Side-chain swaps in a nanobody against archaeal 50S ribosomal protein L15e

Target, L15e (possibly only part of the protein): MSSSNKSKKVSLSKDKQRKQTMRQFAFEWRREPAIIRVEKPTRIDRAKRLGYKAKQGFVVVRARTRRSGARKKRPSSGRRQKAMGVTKIKYNRSYQQVAEGRVAKKYPNMEVLNSYYLWADGKYFWTEVILIDPNHSSVMNDPHVNWISKT

Starting nanobody: QLQLVESGGGLVQAGGSLRLSCTASGFSNRMGWFRQGPGKEREFVASISWNGGFTYYADSVKGRFTISRDNAKNTLYLQMNSLKSEDTAVYYCAAGDSPALRRLFEPEKYIYWGKGTRVTVSS

A model of the two together, with the target as the first chain:
């Protein structure tokens, strides 16, 4: 009986802790440059599903995008209907595309492999962008990604 | 609302050359060329990164075709040399909504398309 209730409480508190951790990181991220190289992906499992490998030739960059407006119908009114992912998918793709473009311009010798949503508040949207260096030997010798190096 | 307009198609003898152009109405990220032969599905020909730093080609055109872009003119090019009869097709200019590499060979991953320009290679 008591162990079952403790397991439920731990499960519910994990989600609250994750959101609290992201809010704490966002205080730091607001002070960083809009585009900054990071040592490790914040969401390593998500990054790996999108093609990231923890080896030389792969770079992860955090990009901050300023949101267009607080009261836009799509984002604001969607908060109650938004349990679905619809609003999130639309916003993530749009702001995420902007982030990918800006990162690509700052790293002209690398290709954008993929990216993922990180966090958003009322002012900013954060994306982590996965870059790959087609000219790095680690990439050229990897059969899963060396197609990027062949031209 | 990116608009793409191709030009430069025509009739050419086998072994000849043509240069296709595609003018975009604004900035574009990853761009590419696709082609559709008679009775066939649209197939990948070539792709180029936003700044021209990386290019990718279908095996059937490697060494004969060269993709390039001039961002000051918002123009994409395809230089086609050593043309063969099997290169006969309608050639389409395409643009993606992002610089990312997500399945660059698949036409359904490109959002913006031109109307096409016909290339006929006679023997």

The site centers on a target strand running from Glu111 to Asn114. Around it lie the target helix bearing Glu100, Ala104 and Lys105, target loops containing Asn109, Met110 and Pro134, and a helical patch formed by target Trp147 and Ile148.

All structures and binding outcomes here are computed predictions, not measured results. Numbering is sequential along each chain rather than by an antibody scheme, and residues belong to the binder unless marked as the target's. Each mutant is compared with the baseline, the best design so far.

Problem. Ser98 hydrogen-bonds to target Glu100. What is the expected binding outcome of Ser98Pro relative to the baseline?

Solution. Likely impaired. Pro98 finds no lasting partner, and neighboring Pro99 loses its packing against target Glu100, Gly101 and Ala104. Proline has no hydroxyl and restricts the backbone, which probably draws this loop away from the helix.

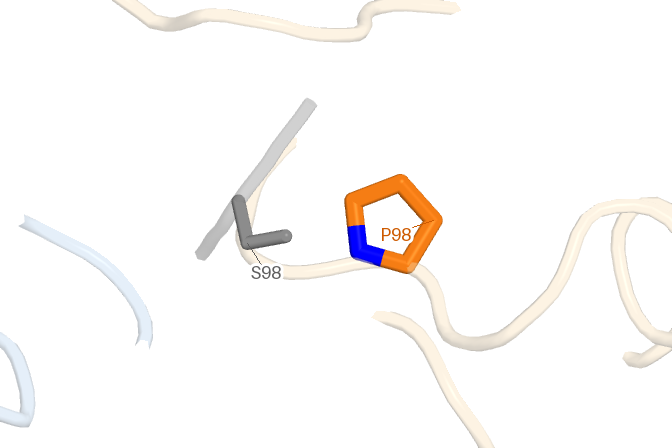
Ser98Pro with the old binder laid onto the new pose, the old side chain gray and the new orange; target residues, blue elsewhere, are too distant to draw. In every panel, a dashed line is a polar contact in that particular model; the text goes by what most predictions agree on, which may be fewer bonds.

Problem. Phe54 rests against target Asn109, Met110, Glu111 and Pro134. If Phe54Arg goes into the binder, is the complex more or less stable?

Solution. Less stable, by prediction. Arg54 keeps the packing with target Glu111 and Pro134 and adds a salt bridge to that glutamate, but leaves target Asn109 and Met110. The charge pair apparently cannot replace a broad aromatic face.

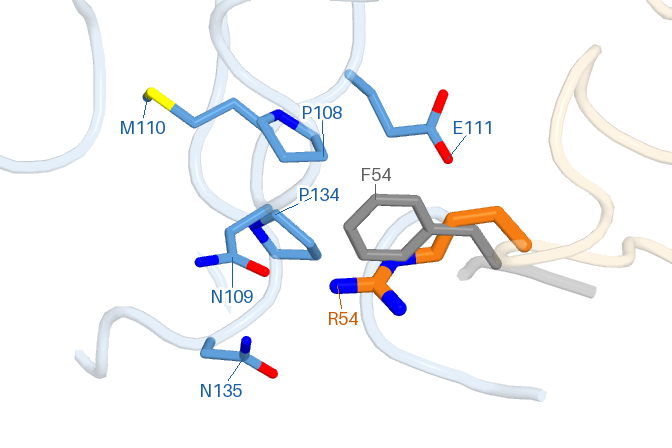
Phe54Arg beside target Asn109, Met110, Glu111 and Pro134.

Problem. Asn51 grazes target Pro108, while Phe54 covers target Asn109 through Glu111 and Pro134. Does Asn51Leu/Phe54Asn make a better or a worse binder?

Solution. A worse binder is predicted. Leu51 settles against target Pro108, and Asn54 touches only target Glu111, to which it hydrogen-bonds. Asp97 also loses its hydrogen bond to target Gln97. The missing ring is a plausible cause, though the two swaps cannot be judged separately.

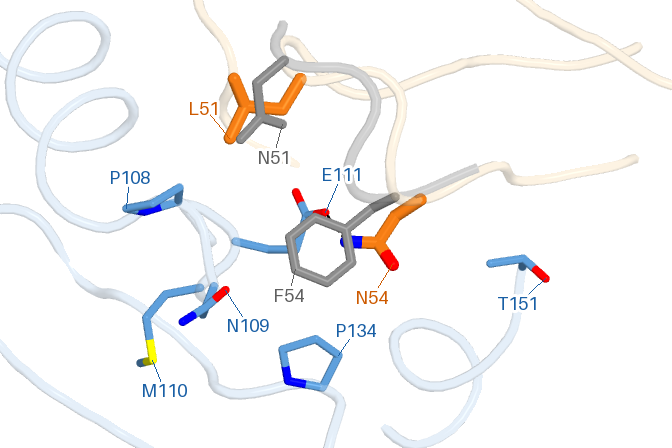
Asn51Leu/Phe54Asn with target Pro108 through Glu111 and Pro134.

Problem. Leu101 nestles among target Glu111, Leu113 and Ile148, and its backbone hydrogen-bonds to that of target Val112. How is Leu101Phe expected to affect binding?

Solution. Binding is predicted to be impaired. Phe101 keeps the backbone bond but now lies against target Trp147 and Ile148, while Leu104 loses its contact with that tryptophan. The ring seems too bulky for leucine's niche and may displace its neighbor.

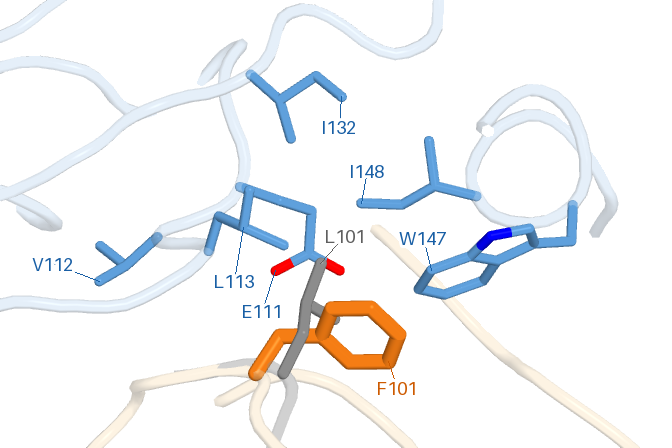
Leu101Phe among target Glu111, Leu113, Trp147 and Ile148.

Problem. Phe54Met puts a flexible hydrophobic chain where the ring meets target Asn109, Met110, Glu111 and Pro134. Does the complex become more or less stable?

Solution. Far less stable, as modelled. Met54 holds target Glu111 and Pro134 but not Asn109 or Met110, and the bond from Asp97 to target Gln97 disappears. Hydrophobicity alone appears insufficient here. The contacts do not explain why methionine costs more than arginine.

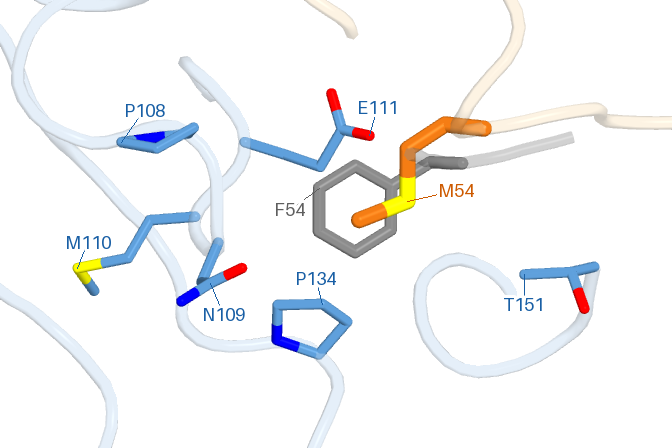
Phe54Met near target Asn109, Met110, Glu111 and Pro134.

Problem. Leu101 sits beside target Glu111 as well as target Leu113 and Ile148. Would you judge Leu101Arg a better or a worse binder?

Solution. A far worse binder, by prediction. The mutant cannot be placed reliably on the target, so its contacts are unknown. Despite the nearby glutamate, a long charged side chain presumably fits poorly into this largely nonpolar niche.

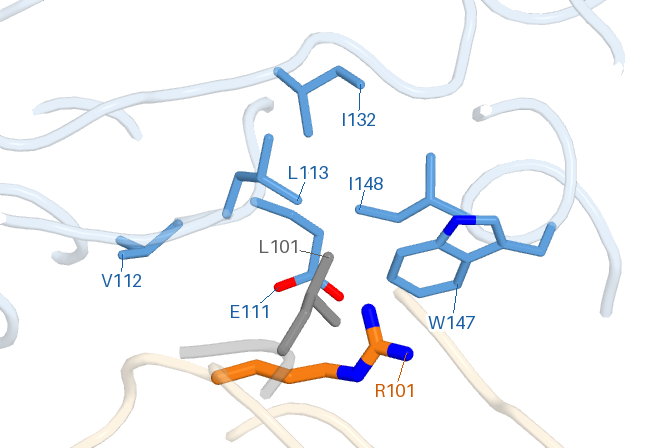
Leu101Arg with target Glu111, Leu113, Ile132 and Ile148.

Problem. Tyr56 hydrogen-bonds to target Glu111 and leans on target Ile148. What binding outcome do you expect from Tyr56Met?

Solution. Binding is expected to be severely impaired, and no trustworthy bound arrangement emerges. Methionine has neither the hydroxyl nor the ring, so it probably cannot serve the acidic and nonpolar neighbors together as tyrosine does.

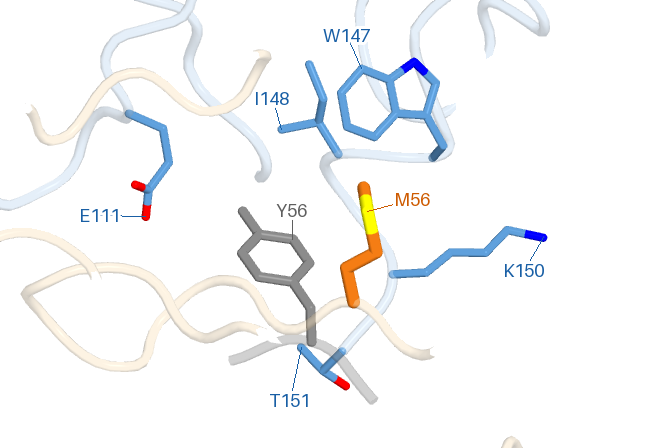
Tyr56Met with target Glu111, Trp147 and Ile148.

Problem. Arg102 forms a salt bridge with target Glu100 and a hydrogen bond with target Asn114. With Arg102Lys, is the complex more or less stable?

Solution. About equally stable, as computed, so the baseline keeps arginine. Lys102 preserves the salt bridge without the hydrogen bond, which suggests that this bond contributes little.

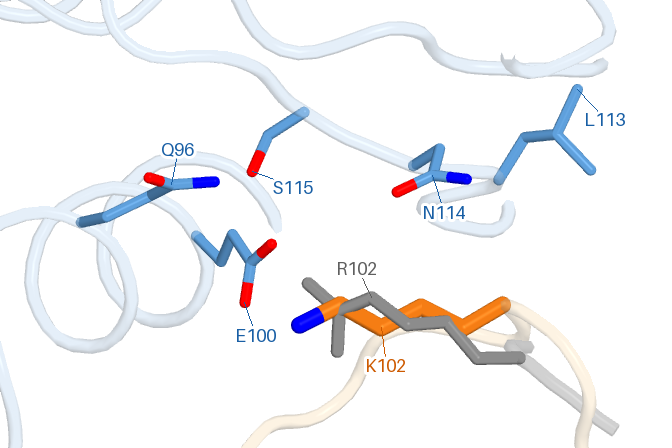
Arg102Lys near target Glu100 and Asn114.

Problem. Phe54 spans target Asn109 through Glu111 and Pro134, and Leu104 touches target Trp147. Does Phe54Gly/Leu104Val give a better or a worse binder?

Solution. A much worse binder is predicted, and its position on the target is uncertain. Both swaps remove nonpolar surface, and glycine may also loosen its loop. Either or both could be responsible.

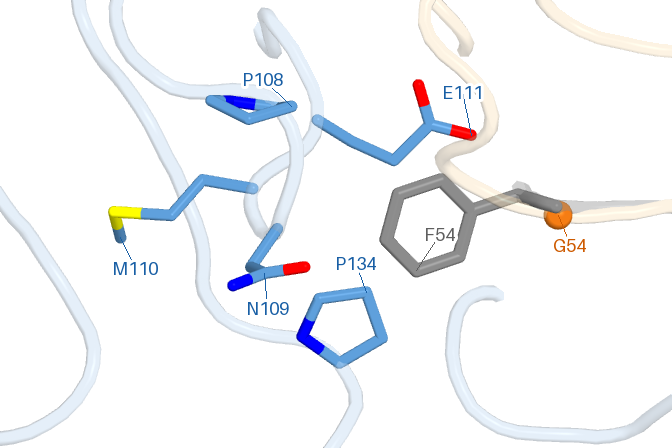
Phe54Gly, with the mutant laid onto the earlier design's pose, beside target Pro108 through Glu111 and Pro134.

Problem. Gly53 has no consistent target contact, and Thr55 only brushes target Lys150 and Thr151. What is the expected binding outcome of Gly53Arg/Thr55Ala?

Solution. Likely improved, and both swaps enter the baseline. Arg53 hydrogen-bonds to target Asn109, while Ala55 remains peripheral. Tyr56 gains packing against target Trp147 and Ala100 against target Val112, although Phe54 slips off target Met110. The new bond or the resettled loops may explain the gain, but neither swap is tested alone.

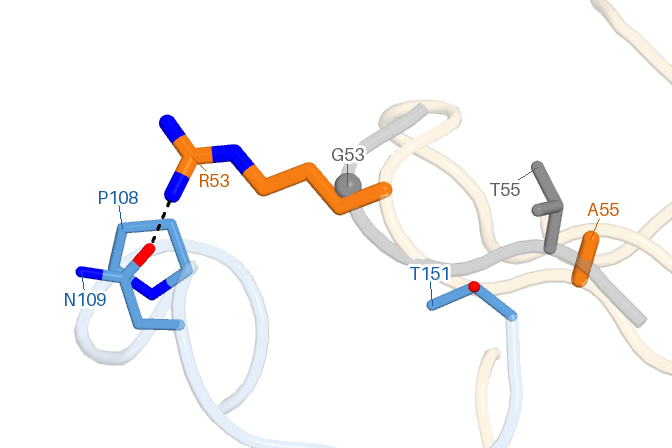
Gly53Arg/Thr55Ala with target Pro108, Asn109 and Thr151.

Problem. Leu101Asn puts a polar group of similar size where leucine meets target Glu111, Leu113 and Ile148. Is the resulting complex more or less stable?

Solution. Less stable, as computed. Asn101 retains the backbone pairing with target Val112 and adds hydrogen bonds to that residue's backbone and to target Glu111. Leucine's packing is gone, however, and the new bonds probably do not repay that loss and the cost of taking an amide out of water.

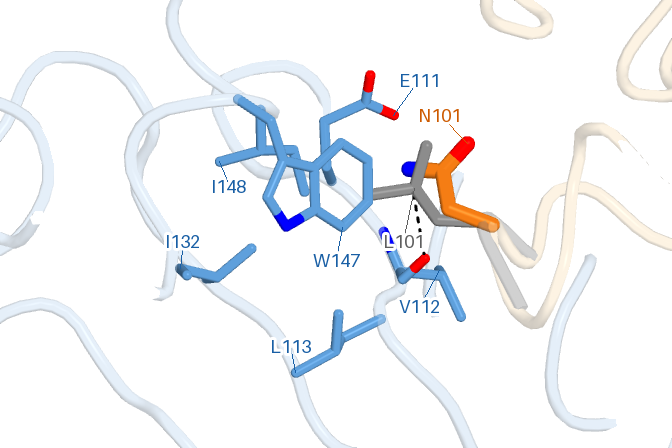
Leu101Asn beside target Glu111, Val112, Leu113 and Ile148.

Problem. Trp50 lies on target Ala104 and Lys105, and Ala100 touches target Val112. Does Trp50Asp/Ala100Leu turn the baseline into a better or a worse binder?

Solution. A far worse binder, by prediction. Asp50 has no steady partner, and Leu100 moves onto target Glu100 and Asn114. Arg102 loses its salt bridge to target Glu100, and Asp97 its bond to target Gln97. Uncovering the helix and crowding the loop are both plausible costs, and their shares are unknown.

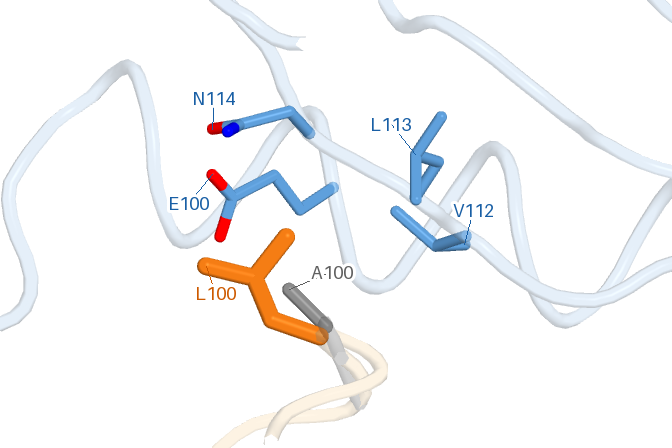
Ala100Leu with target Glu100, Val112 and Asn114.

Problem. In the current baseline, Phe54 contacts target Asn109, Glu111 and Pro134. How is Phe54Trp expected to change binding?

Solution. Binding is predicted to improve, and this mutant becomes the baseline. Trp54 keeps those contacts and also reaches target Met110 and Thr151, while Phe27 comes to rest on target Lys105. The larger flat ring probably covers this surface more fully.

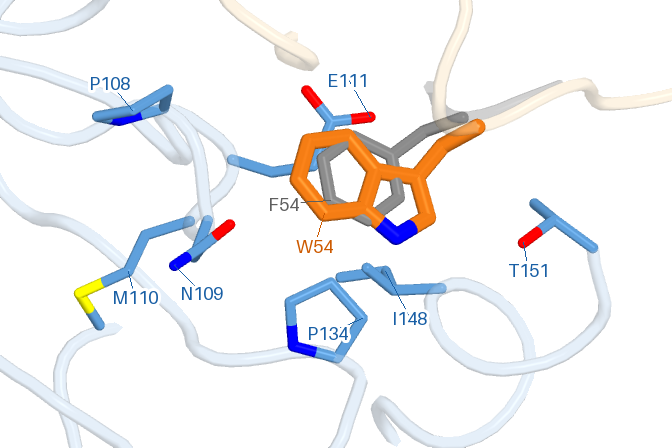
Phe54Trp against target Asn109, Met110, Glu111, Pro134 and Thr151.

Problem. Trp54 now spreads over target Asn109, Met110, Glu111, Pro134 and Thr151. If Trp54Asn goes in, is the complex more or less stable?

Solution. Less stable, as modelled. Asn54 touches and hydrogen-bonds to target Glu111 but abandons the rest of the patch. As with arginine, a polar link to the glutamate seems worth less than aromatic coverage.

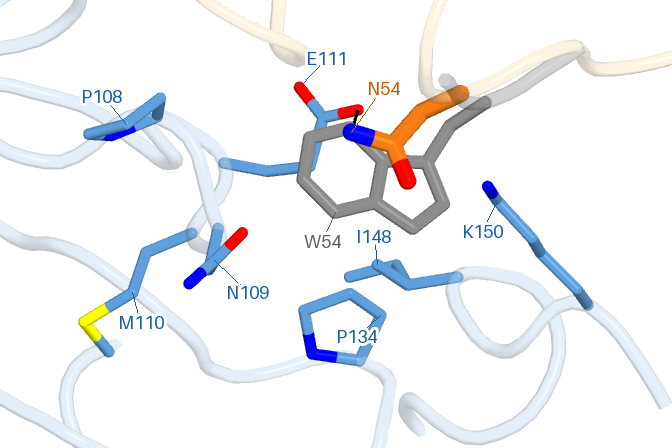
Trp54Asn near target Asn109, Met110, Glu111 and Pro134.

Problem. Ala100 sits against target Val112. Is the Ala100Val mutant a better or a worse binder?

Solution. Neither; it is predicted to stay comparable, and alanine is kept. Val100 shifts to target Glu100, Pro99 takes up the contact with target Val112, and Arg102 loses its salt bridge. The new packing may offset that loss, or the bridge may be dispensable.

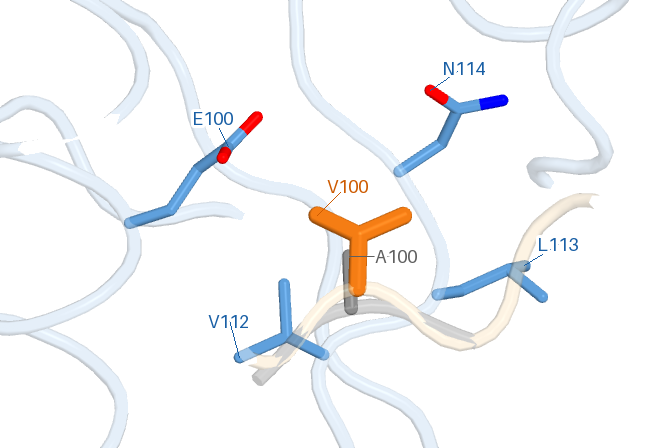
Ala100Val with target Glu100 and Val112.

Problem. Ser49 is just within reach of target Glu111. What binding outcome is expected for Ser49Tyr?

Solution. Likely greatly impaired. Tyr49 merely skims target Ala104, Met110, Glu111 and Val112. Trp50 comes off target Ala104 and Ala100 off target Val112, although Pro99 picks up that valine and Leu101 gains a backbone bond to target Leu113. The large ring may disturb its neighbors without seating firmly itself.

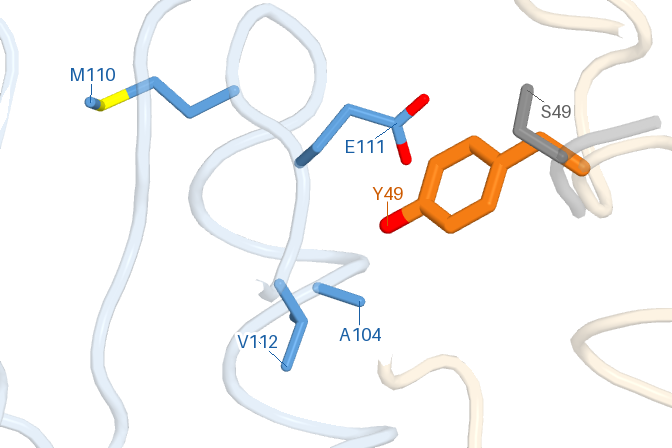
Ser49Tyr with target Ala104, Met110, Glu111 and Val112.

Problem. Tyr56 hydrogen-bonds to target Glu111 and lies against target Trp147 and Ile148, while Arg102 pairs with target Glu100 and touches target Asn114. Does Tyr56His/Arg102Ile leave the complex more or less stable?

Solution. Far less stable, by prediction. His56 retains only target Trp147, and Ile102 only target Asn114. Gains elsewhere, including a salt bridge from Asp97 to target Arg93, apparently fail to compensate. The Tyr56Met and Ala100Val results make the lost tyrosine the likelier cause, but this pair cannot establish that.

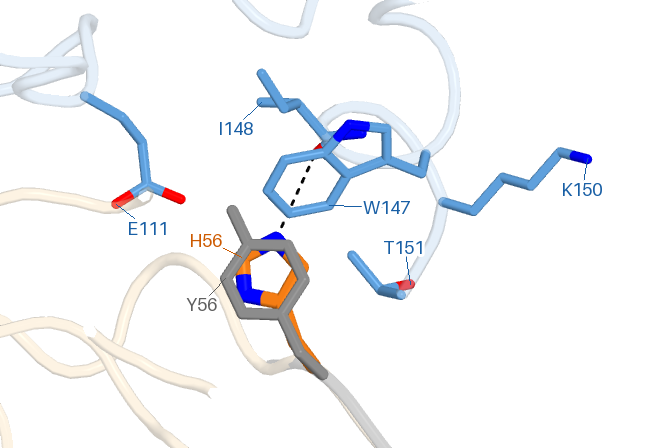
Tyr56His beside target Glu111, Trp147 and Ile148.

Problem. Ser49Asn lengthens a side chain that makes only glancing contact with target Glu111. Is the result a better or a worse binder?

Solution. A better binder is predicted, and the swap joins the baseline. Asn49 fits against target Glu111, Asn29 gains a hydrogen bond to target Lys105, and Trp54 reaches target Pro108. Hydrogen bonds from Asn51 to the backbone of target Pro108 and from Asp97 to target Gln97 are lost. Asparagine probably fills a gap too small for tyrosine.

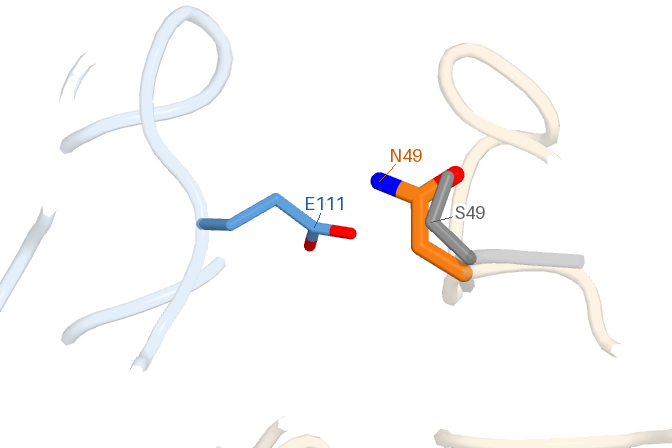
Ser49Asn next to target Glu111.

The best design overall carries Ser49Asn/Gly53Arg/Phe54Trp/Thr55Ala. It is predicted to bind far better than the starting nanobody, and its interface is modelled with confidence.

Final sequence: QLQLVESGGGLVQAGGSLRLSCTASGFSNRMGWFRQGPGKEREFVASINWNGRWAYYADSVKGRFTISRDNAKNTLYLQMNSLKSEDTAVYYCAAGDSPALRRLFEPEKYIYWGKGTRVTVSS

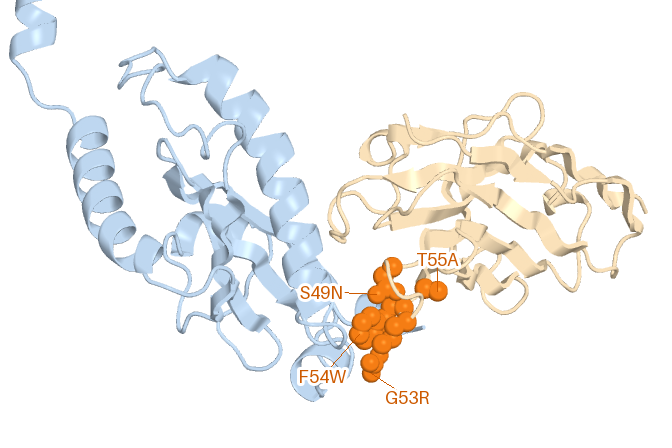
The whole final complex, with the target pale blue, the binder pale orange and the side chains that differ from the start as orange spheres.

For this target, the predictions favor close packing around the strand that bears target Glu111, with binder positions 54, 56 and 101 carrying much of the interface. Position 54 wants a broad aromatic ring, preferably tryptophan. Position 56 favors tyrosine, which bonds to target Glu111 while covering target Trp147 and Ile148. Position 101 favors leucine, tucked against target Leu113 and Ile148 with its backbone paired to target Val112.

Around that core, the predictions favor a modest asparagine at 49, and Arg53 together with Ala55. Trp50 on the target helix and Leu104 on target Trp147 seem worth keeping, though each is changed only as part of a pair. Position 100 accepts alanine or valine, and position 102 arginine or lysine.

The predictions argue against proline at 98, a bulky ring at 49 or 101, a polar or charged side chain at 101, and loss of the ring at 54 or 56. Extra hydrogen bonds or salt bridges to target Glu111 are not expected to help when they come at the price of well-fitted packing.